Student: The target is an HTH LytTR-type domain-containing protein from Pedobacter, possibly just one domain of it: MRNPKFFHPVINLQDMKPIEGLDIPGPRFKRRFLVTFREKLIPVCEAEIGAFCIDDKALYLHTMGHRQYVIAYTLDQLETLLDPELFFRANRQSIIAYHAIKELEYYDERKLKVILKCEGPAEVIVSKARAQVLIAWLENQYN

The starting binder is a nanobody, with both chains numbered sequentially rather than by an antibody scheme: EVQLVESGGGLVQAGGSLRLSCVASGIDGSRGVYAWYRQPPGNERDWVATIAGRRTKYADSVKGRFTVSRDNAKNTLYLQMNSLEPEDTATYYCWDNFHEIWGQGTLVTVSS

In silico complex, binder last:
């Protein structure tokens, strides 16, 4: 006997909007993504995310587990969804997670190169202006 | 379109106080990472303070004297500057880290 037809609920990212009308201090942030890979829906939680990076006009979610997924977001959309205490816009191509940063190296006299704990974008270069903010931001994070 | 407009600068005597404002338009100023910078006359811009969510960090030269805060209802970031010294004389800039945008700056002059 063959399997019955699968019921695939349609998951619309627009249906993940914050609940309106709640008077809760502080903004709500997206803590989970549901990504598609080889006919599977895979939940990815905030702690598993190492970076988001644009490569060849696609936006990749890079995990701490050395996997990557194409997702249907822009970096501008992600900025409005992600917790700024946990995620930092490193340059025009990438957003990095606090927990994914291994070390910072000097790159030229005024820029920084970010070395990630995970496989992420090939190179994360942070401009002079962002570099000073990145250093301050790292000292303000939870551990 | 994202814009940042600083205001509240002026002339103040040493020991005095000022509050600077940075009004953000085209964005929700409660999200993202923002900073204050200052540029003393004839010098480079220097980092002053950063705010990300509820977390703040200050340069050593201003710790205990300056406080950054935000009013989400007005989409406005503030820099409260107390116990001002002549060395605090500079043009103060608001910085949006996500969009890589500066405001036009507001001049603070501290006289002895």
């Amino acid at each position: 006997m063959r399997n019955p037809k699968f019921f695939h609920p349609v998951i619309n990212l627009q249906d993940m909007k914050p609940i309106e009308g709640l008077d809760i201090p502080g903004p709500r942030f997206k803590r989970r993504f549901l990504v598609t890979f080889r006919e599977k829906l895979i939940p990815v939680c905030e702690a598993e995310i190492g970076a988001f990076c644009i490569d060849d006009k696609a936006l990749y979610l890079h995990t701490m587990g050395h996997r990557q997924y194409v997702i249907a977001y822009t970096l501008d959309q992600l900025e409005t969804l992600l917790d700024p205490e946990l995620f930092f816009r490193a340059n025009r191509q990438s957003i990095i997670a606090y927990h994914a940063i291994k070390e910072l190296e000097y790159y030229d006299e005024r820029k920084l190169k970010v070395i990630l704990k995970c496989e992420g974008p090939a190179e994360v270069i942070v401009s002079k202006a962002r570099a000073q903010v990145l250093i301050a931001w790292l000292e303000n994070q939870y551990n | 379109e994202v814009q940042l407009v600083e205001s509240g600068g002026g002339l103040v005597q040493a020991g005095g106080s000022l509050r600077l404002s940075c009004v953000a338009s085209g964005i929700d100023g409660s999200r993202g990472v923002y900073a204050w910078y200052r540029q003393p006359p004839g010098n480079e811009r220097d980092w002053v303070a950063t705010i990300a969510g509820r977390r703040t960090k200050y340069a050593d030269s201003v710790k205990g004297r300056f406080t950054v805060s935000r009013d989400n209802a007005k989409n406005t970031l503030y820099l409260q500057m107390n116990s001002l010294e002549p060395e605090d004389t500079a043009t103060y800039y608001c910085w949006d880290n996500f969009h890589e945008i500066w405001g036009q700056g507001t001049l603070v002059t501290v006289s002895s």

Where do they meet?

Tutor: The nanobody's framework lies against a target helix carrying K128, A129, Q132, V133 and A136. CDR3 reaches the target's R130, strand residues F88 and R89, and helical residues around E79. CDR1 touches target T80 and F88, while CDR2 meets target E85 and the stretch around N140. All structures and binding effects here are computed, not measured.

Student: What does R54->G do in CDR2?

Tutor: Computed binding goes down. Binder R54 hydrogen-bonds to target E85 through its backbone, and glycine keeps that bond, so the contacts don't explain the drop. Arginine may offer a useful positive charge near the glutamate.

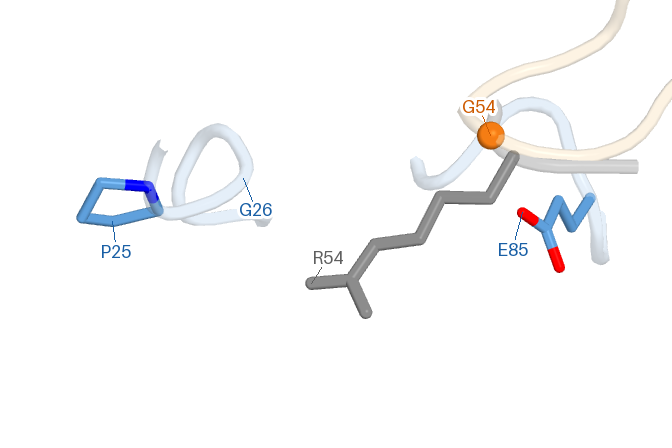
R54->G near target P25, G26 and E85, with the old side chain gray, the new one orange and target residues blue. Here and below, any dashes link polar atoms that lie close in one sampled model; only those that persist from model to model count as bonds in the text.

Student: And next door, G53->A?

Tutor: It scores far below the parent, our best design so far. Binder G53 only grazes target P84 and E85, yet with alanine the complex can't be modelled confidently. Perhaps there is no room for a methyl group, or the loop needs backbone angles that glycine adopts most easily.

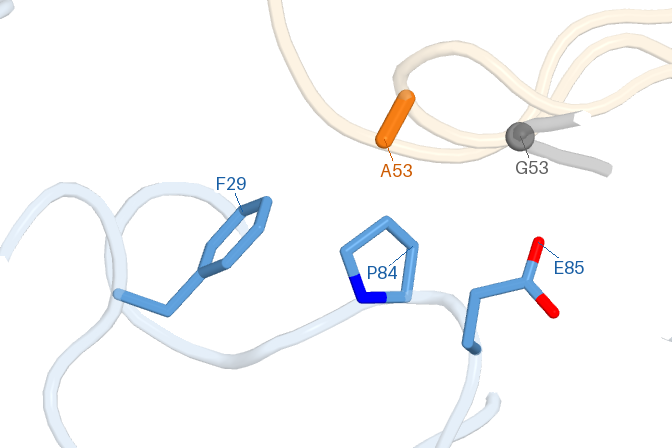
G53->A beside target F29, P84 and E85.

Student: What about a polar side chain there, G53->Q?

Tutor: Predicted affinity falls sharply. Glutamine could in principle add hydrogen bonds where glycine brushes target P84 and E85, but no reliable arrangement emerges. Crowding or loop strain would fit this result too.

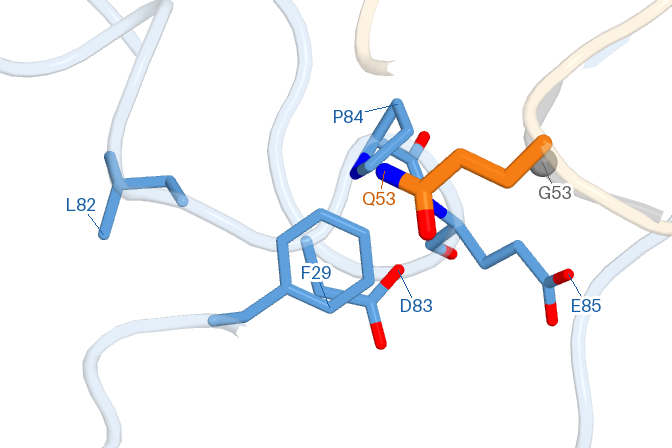
G53->Q laid onto the parent's pose, near target F29, P84 and E85.

Student: How does R31->K fare in CDR1?

Tutor: That mutation is predicted to be harmful. Binder R31 rests against target T80 and hydrogen-bonds to its backbone. Lysine does both and keeps the positive charge, so the contacts leave the loss unexplained.

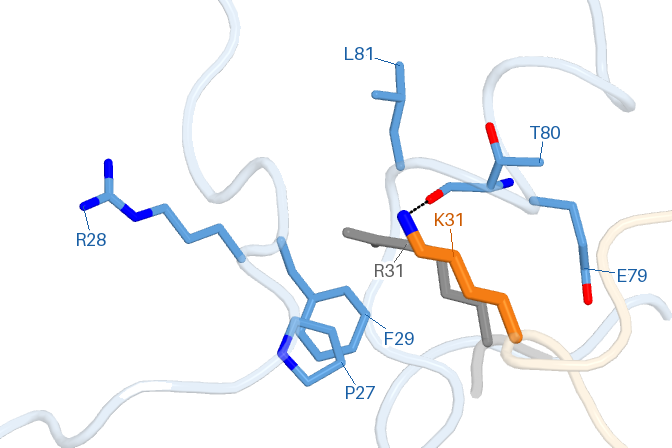
R31->K among target R28, F29, E79 and T80.

Student: With target E85 nearby, what happens with G53->R?

Tutor: Computed binding goes down steeply. Glycine's light touch on target P84 and E85 gives way to an uncertain placement of the binder. Small, polar and charged replacements all do this, which suggests that having a side chain at all is the difficulty.

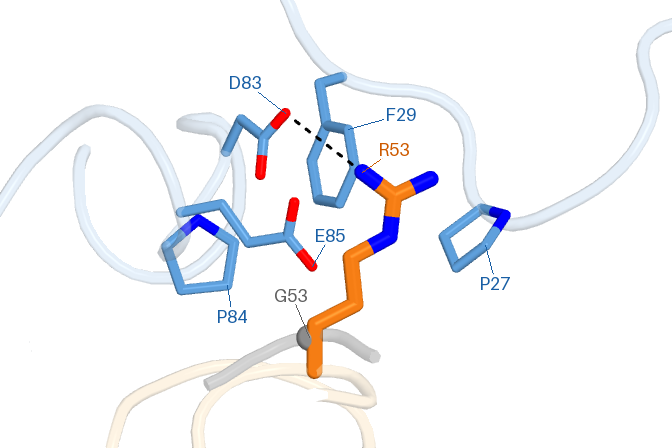
G53->R near target F29, D83, P84 and E85.

Student: Back at position 54, how about R54->V?

Tutor: This candidate scores far below the parent. Arginine's backbone bond to target E85 has no dependable model to be compared with. Valine removes the charge, as glycine does, and its branching close to the backbone may also strain the loop.

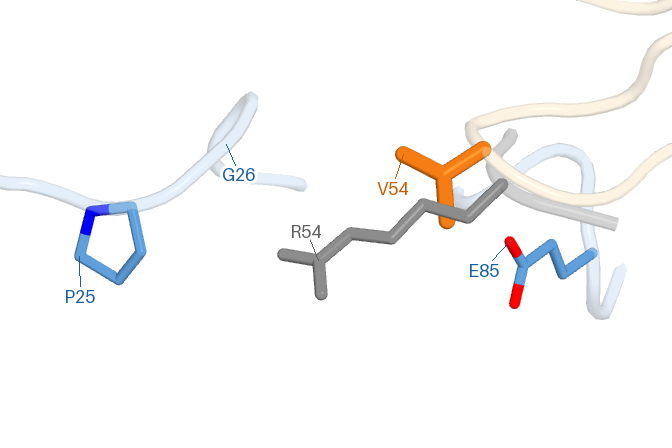
R54->V with target P25, G26 and E85.

Student: In CDR3, what does N97->M do?

Tutor: It is predicted to be very harmful. Binder N97 nestles against target F88, R130 and V133. Its side chain hydrogen-bonds to the backbone of target R89, and its own backbone bonds to R130. Methionine yields no trustworthy complex. It might seem suited to the hydrophobic neighbours, but it is longer and lacks the amide that probably anchors this loop.

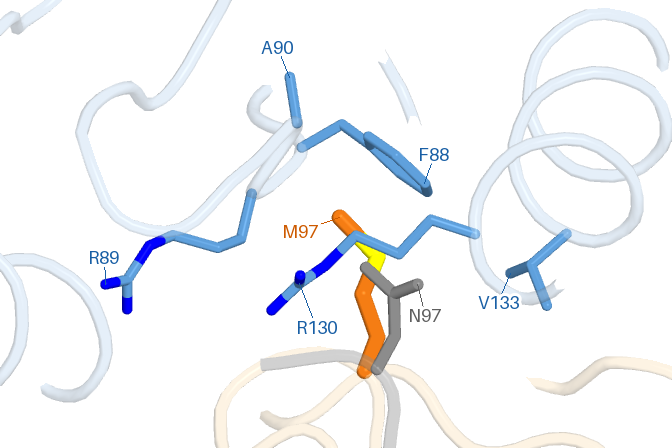
N97->M laid onto the parent's pose, among target F88, R89, R130 and V133.

Student: What about K57->T in CDR2?

Tutor: Predicted affinity rises, and this candidate becomes the parent. Binder K57 lies against target A136 and E139, forming a salt bridge with the glutamate. Threonine gives that up, but hydrogen-bonds to the backbone of A136 and packs against both A136 and Q141. A short side chain gripping the end of the helix may be worth more than a flexible charge pair.

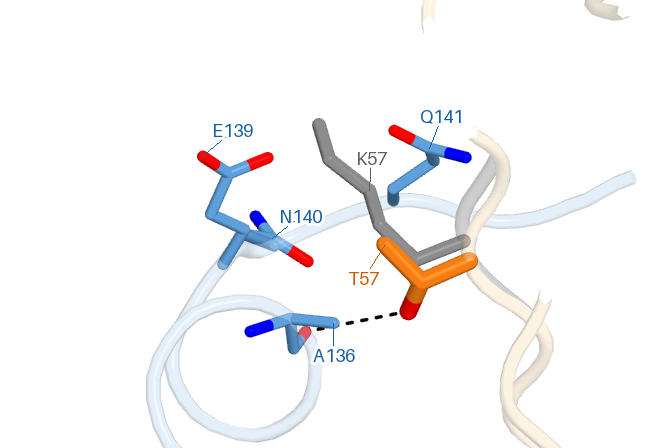
K57->T near target A136, E139, N140 and Q141.

Student: With T57 in place, what does R31->T do?

Tutor: It is predicted to be harmless, scoring about level with the parent, which stays. In this parent, binder R31 hydrogen-bonds to the backbones of target R28 and T80 and leans on T80. Threonine merely skims target F29, E79 and T80. Those bonds therefore seem dispensable, which makes the lysine result harder to rationalize.

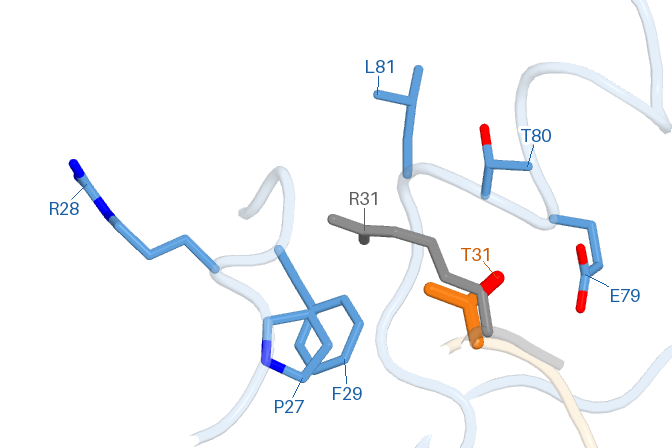
R31->T among target R28, F29, E79 and T80.

Student: And R54->L?

Tutor: Computed binding goes down. Leucine retains the backbone bond to target E85, and binder Y58 even gains a backbone bond to target Q141, so the contacts don't account for it. All three replacements remove arginine's charge, consistent with a longer-range attraction to the target, though that remains an inference.

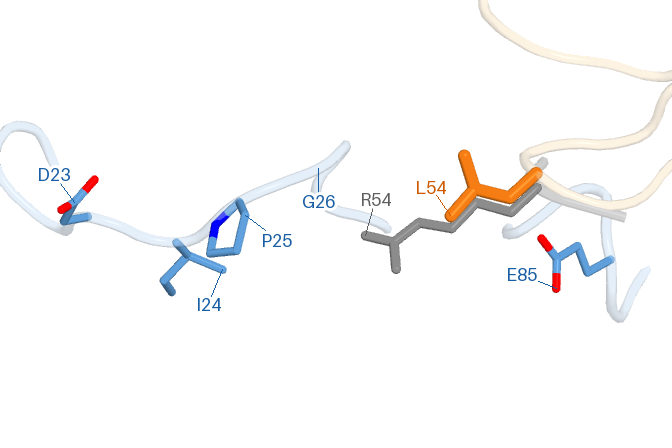
R54->L near target D23, I24, P25 and E85.

Student: How does N97->D compare, with nearly the same shape?

Tutor: Predicted affinity falls a long way, and the binder's position becomes uncertain. Asparagine's amide can donate a hydrogen bond to the backbone of target R89. Aspartate normally can't, and it would put a charge beside target F88 and V133. Together with methionine, this suggests the spot needs a compact, neutral hydrogen-bond donor.

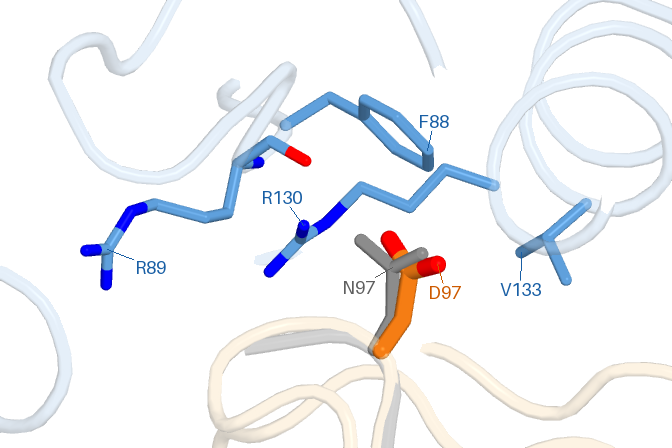
N97->D laid onto the parent's pose, among target F88, R89, R130 and V133.

Student: What happens with T50->F in CDR2?

Tutor: The candidate scores below the parent. Binder T50 makes only glancing contact with target V133 and A136, whereas phenylalanine packs against A136 and W137. That looks attractive, but the ring may be too bulky to let the surrounding interface settle.

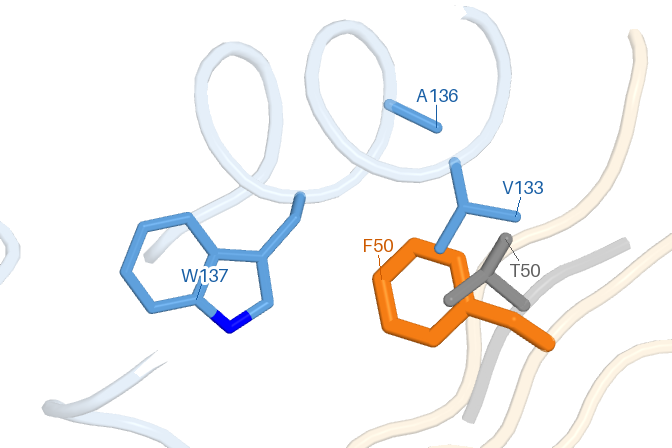
T50->F facing target V133, A136 and W137.

Student: And G32->Q in CDR1?

Tutor: It is predicted to be harmful. Binder G32 sits just within reach of target E79 and P84. Glutamine presses against E79 without forming a hydrogen bond, and that contact may not repay the loss of glycine's compactness or backbone freedom.

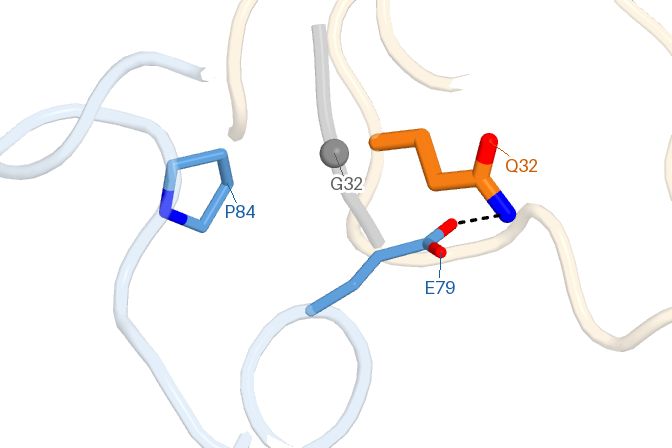
G32->Q beside target E79 and P84.

Student: What does F98->G do in CDR3?

Tutor: Computed binding goes up, making this the new parent, with T57 and G98 both carried forward. Binder F98 packs against target L75, D76, E79, R89 and I95. Glycine loses that packing but keeps the backbone bonds to target R89 and R130. Elsewhere, binder E100 regains a salt bridge with target R92, and binder Y58 gains a backbone bond to target Q141. The ring may be an awkward fit among those charged residues, so that removing it lets the binder seat better.

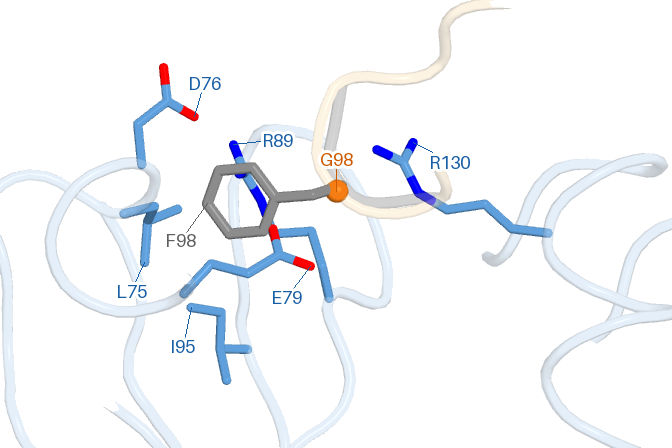
F98->G among target L75, D76, E79, R89, I95 and R130.

Student: On that parent, how does G32->K fare?

Tutor: Predicted affinity falls. Where glycine grazes target E79 and P84, lysine packs on E79 but forms no salt bridge. Binder E100 gains a hydrogen bond to target S127, while binder V33, T56 and G98 lose their respective contacts with target F88, N143 and R89. As with glutamine, a long side chain here seems to disturb the fit.

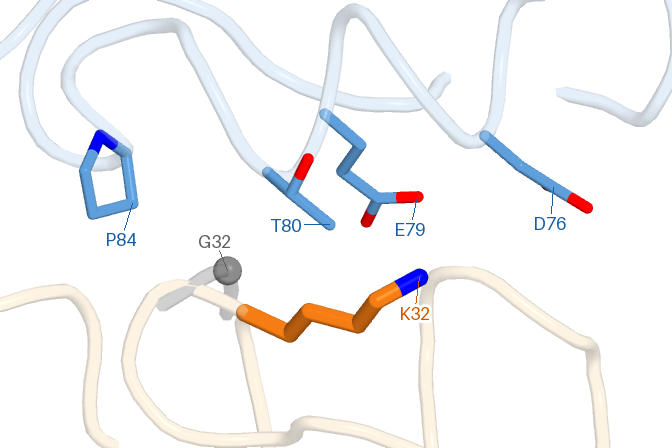
G32->K near target D76, E79, T80 and P84.

Student: Which design comes out best overall?

Tutor: The one with K57->T and F98->G, whose interface is confidently modelled and whose predicted affinity is far above the starting binder's: EVQLVESGGGLVQAGGSLRLSCVASGIDGSRGVYAWYRQPPGNERDWVATIAGRRTTYADSVKGRFTVSRDNAKNTLYLQMNSLEPEDTATYYCWDNGHEIWGQGTLVTVSS

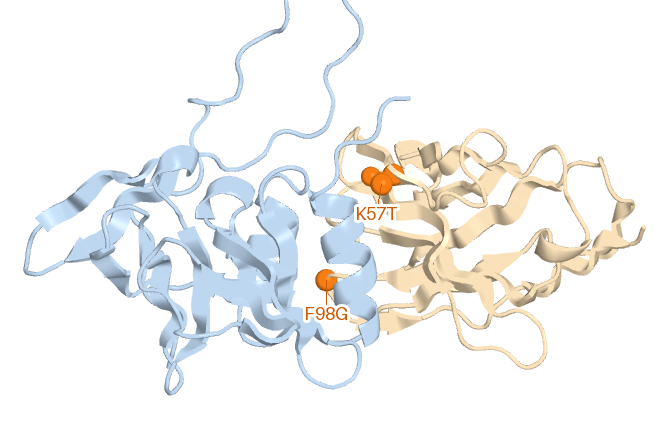
The whole final complex, with the target pale blue, the binder pale orange and side chains that differ from the start as orange spheres.

Student: So what does this target want from a binder?

Tutor: The predictions favor a CDR3 held by hydrogen bonds: binder N97's small amide reaching the backbone of target R89, the G98 backbone meeting R89 and R130, and acidic E100 pairing with R92 and R130. In CDR2, they favor glycine at 53, arginine at 54 near target E85, and a short hydroxyl side chain at 57 against target A136.

Binder Y37, W47, W95 and W102 cover the target helix from A129 to A136, while binder R55 pairs with target E85, and binder E44 with target R110 and K128. These positions are never mutated, so their importance is inferred from contacts alone.

The predictions discourage side chains at binder position 53, long ones at 32, phenylalanine at 50 or 98, lysine at 31, and replacing R54 or N97. Against this target, a close fit with backbone hydrogen bonds appears to count for more than added bulk.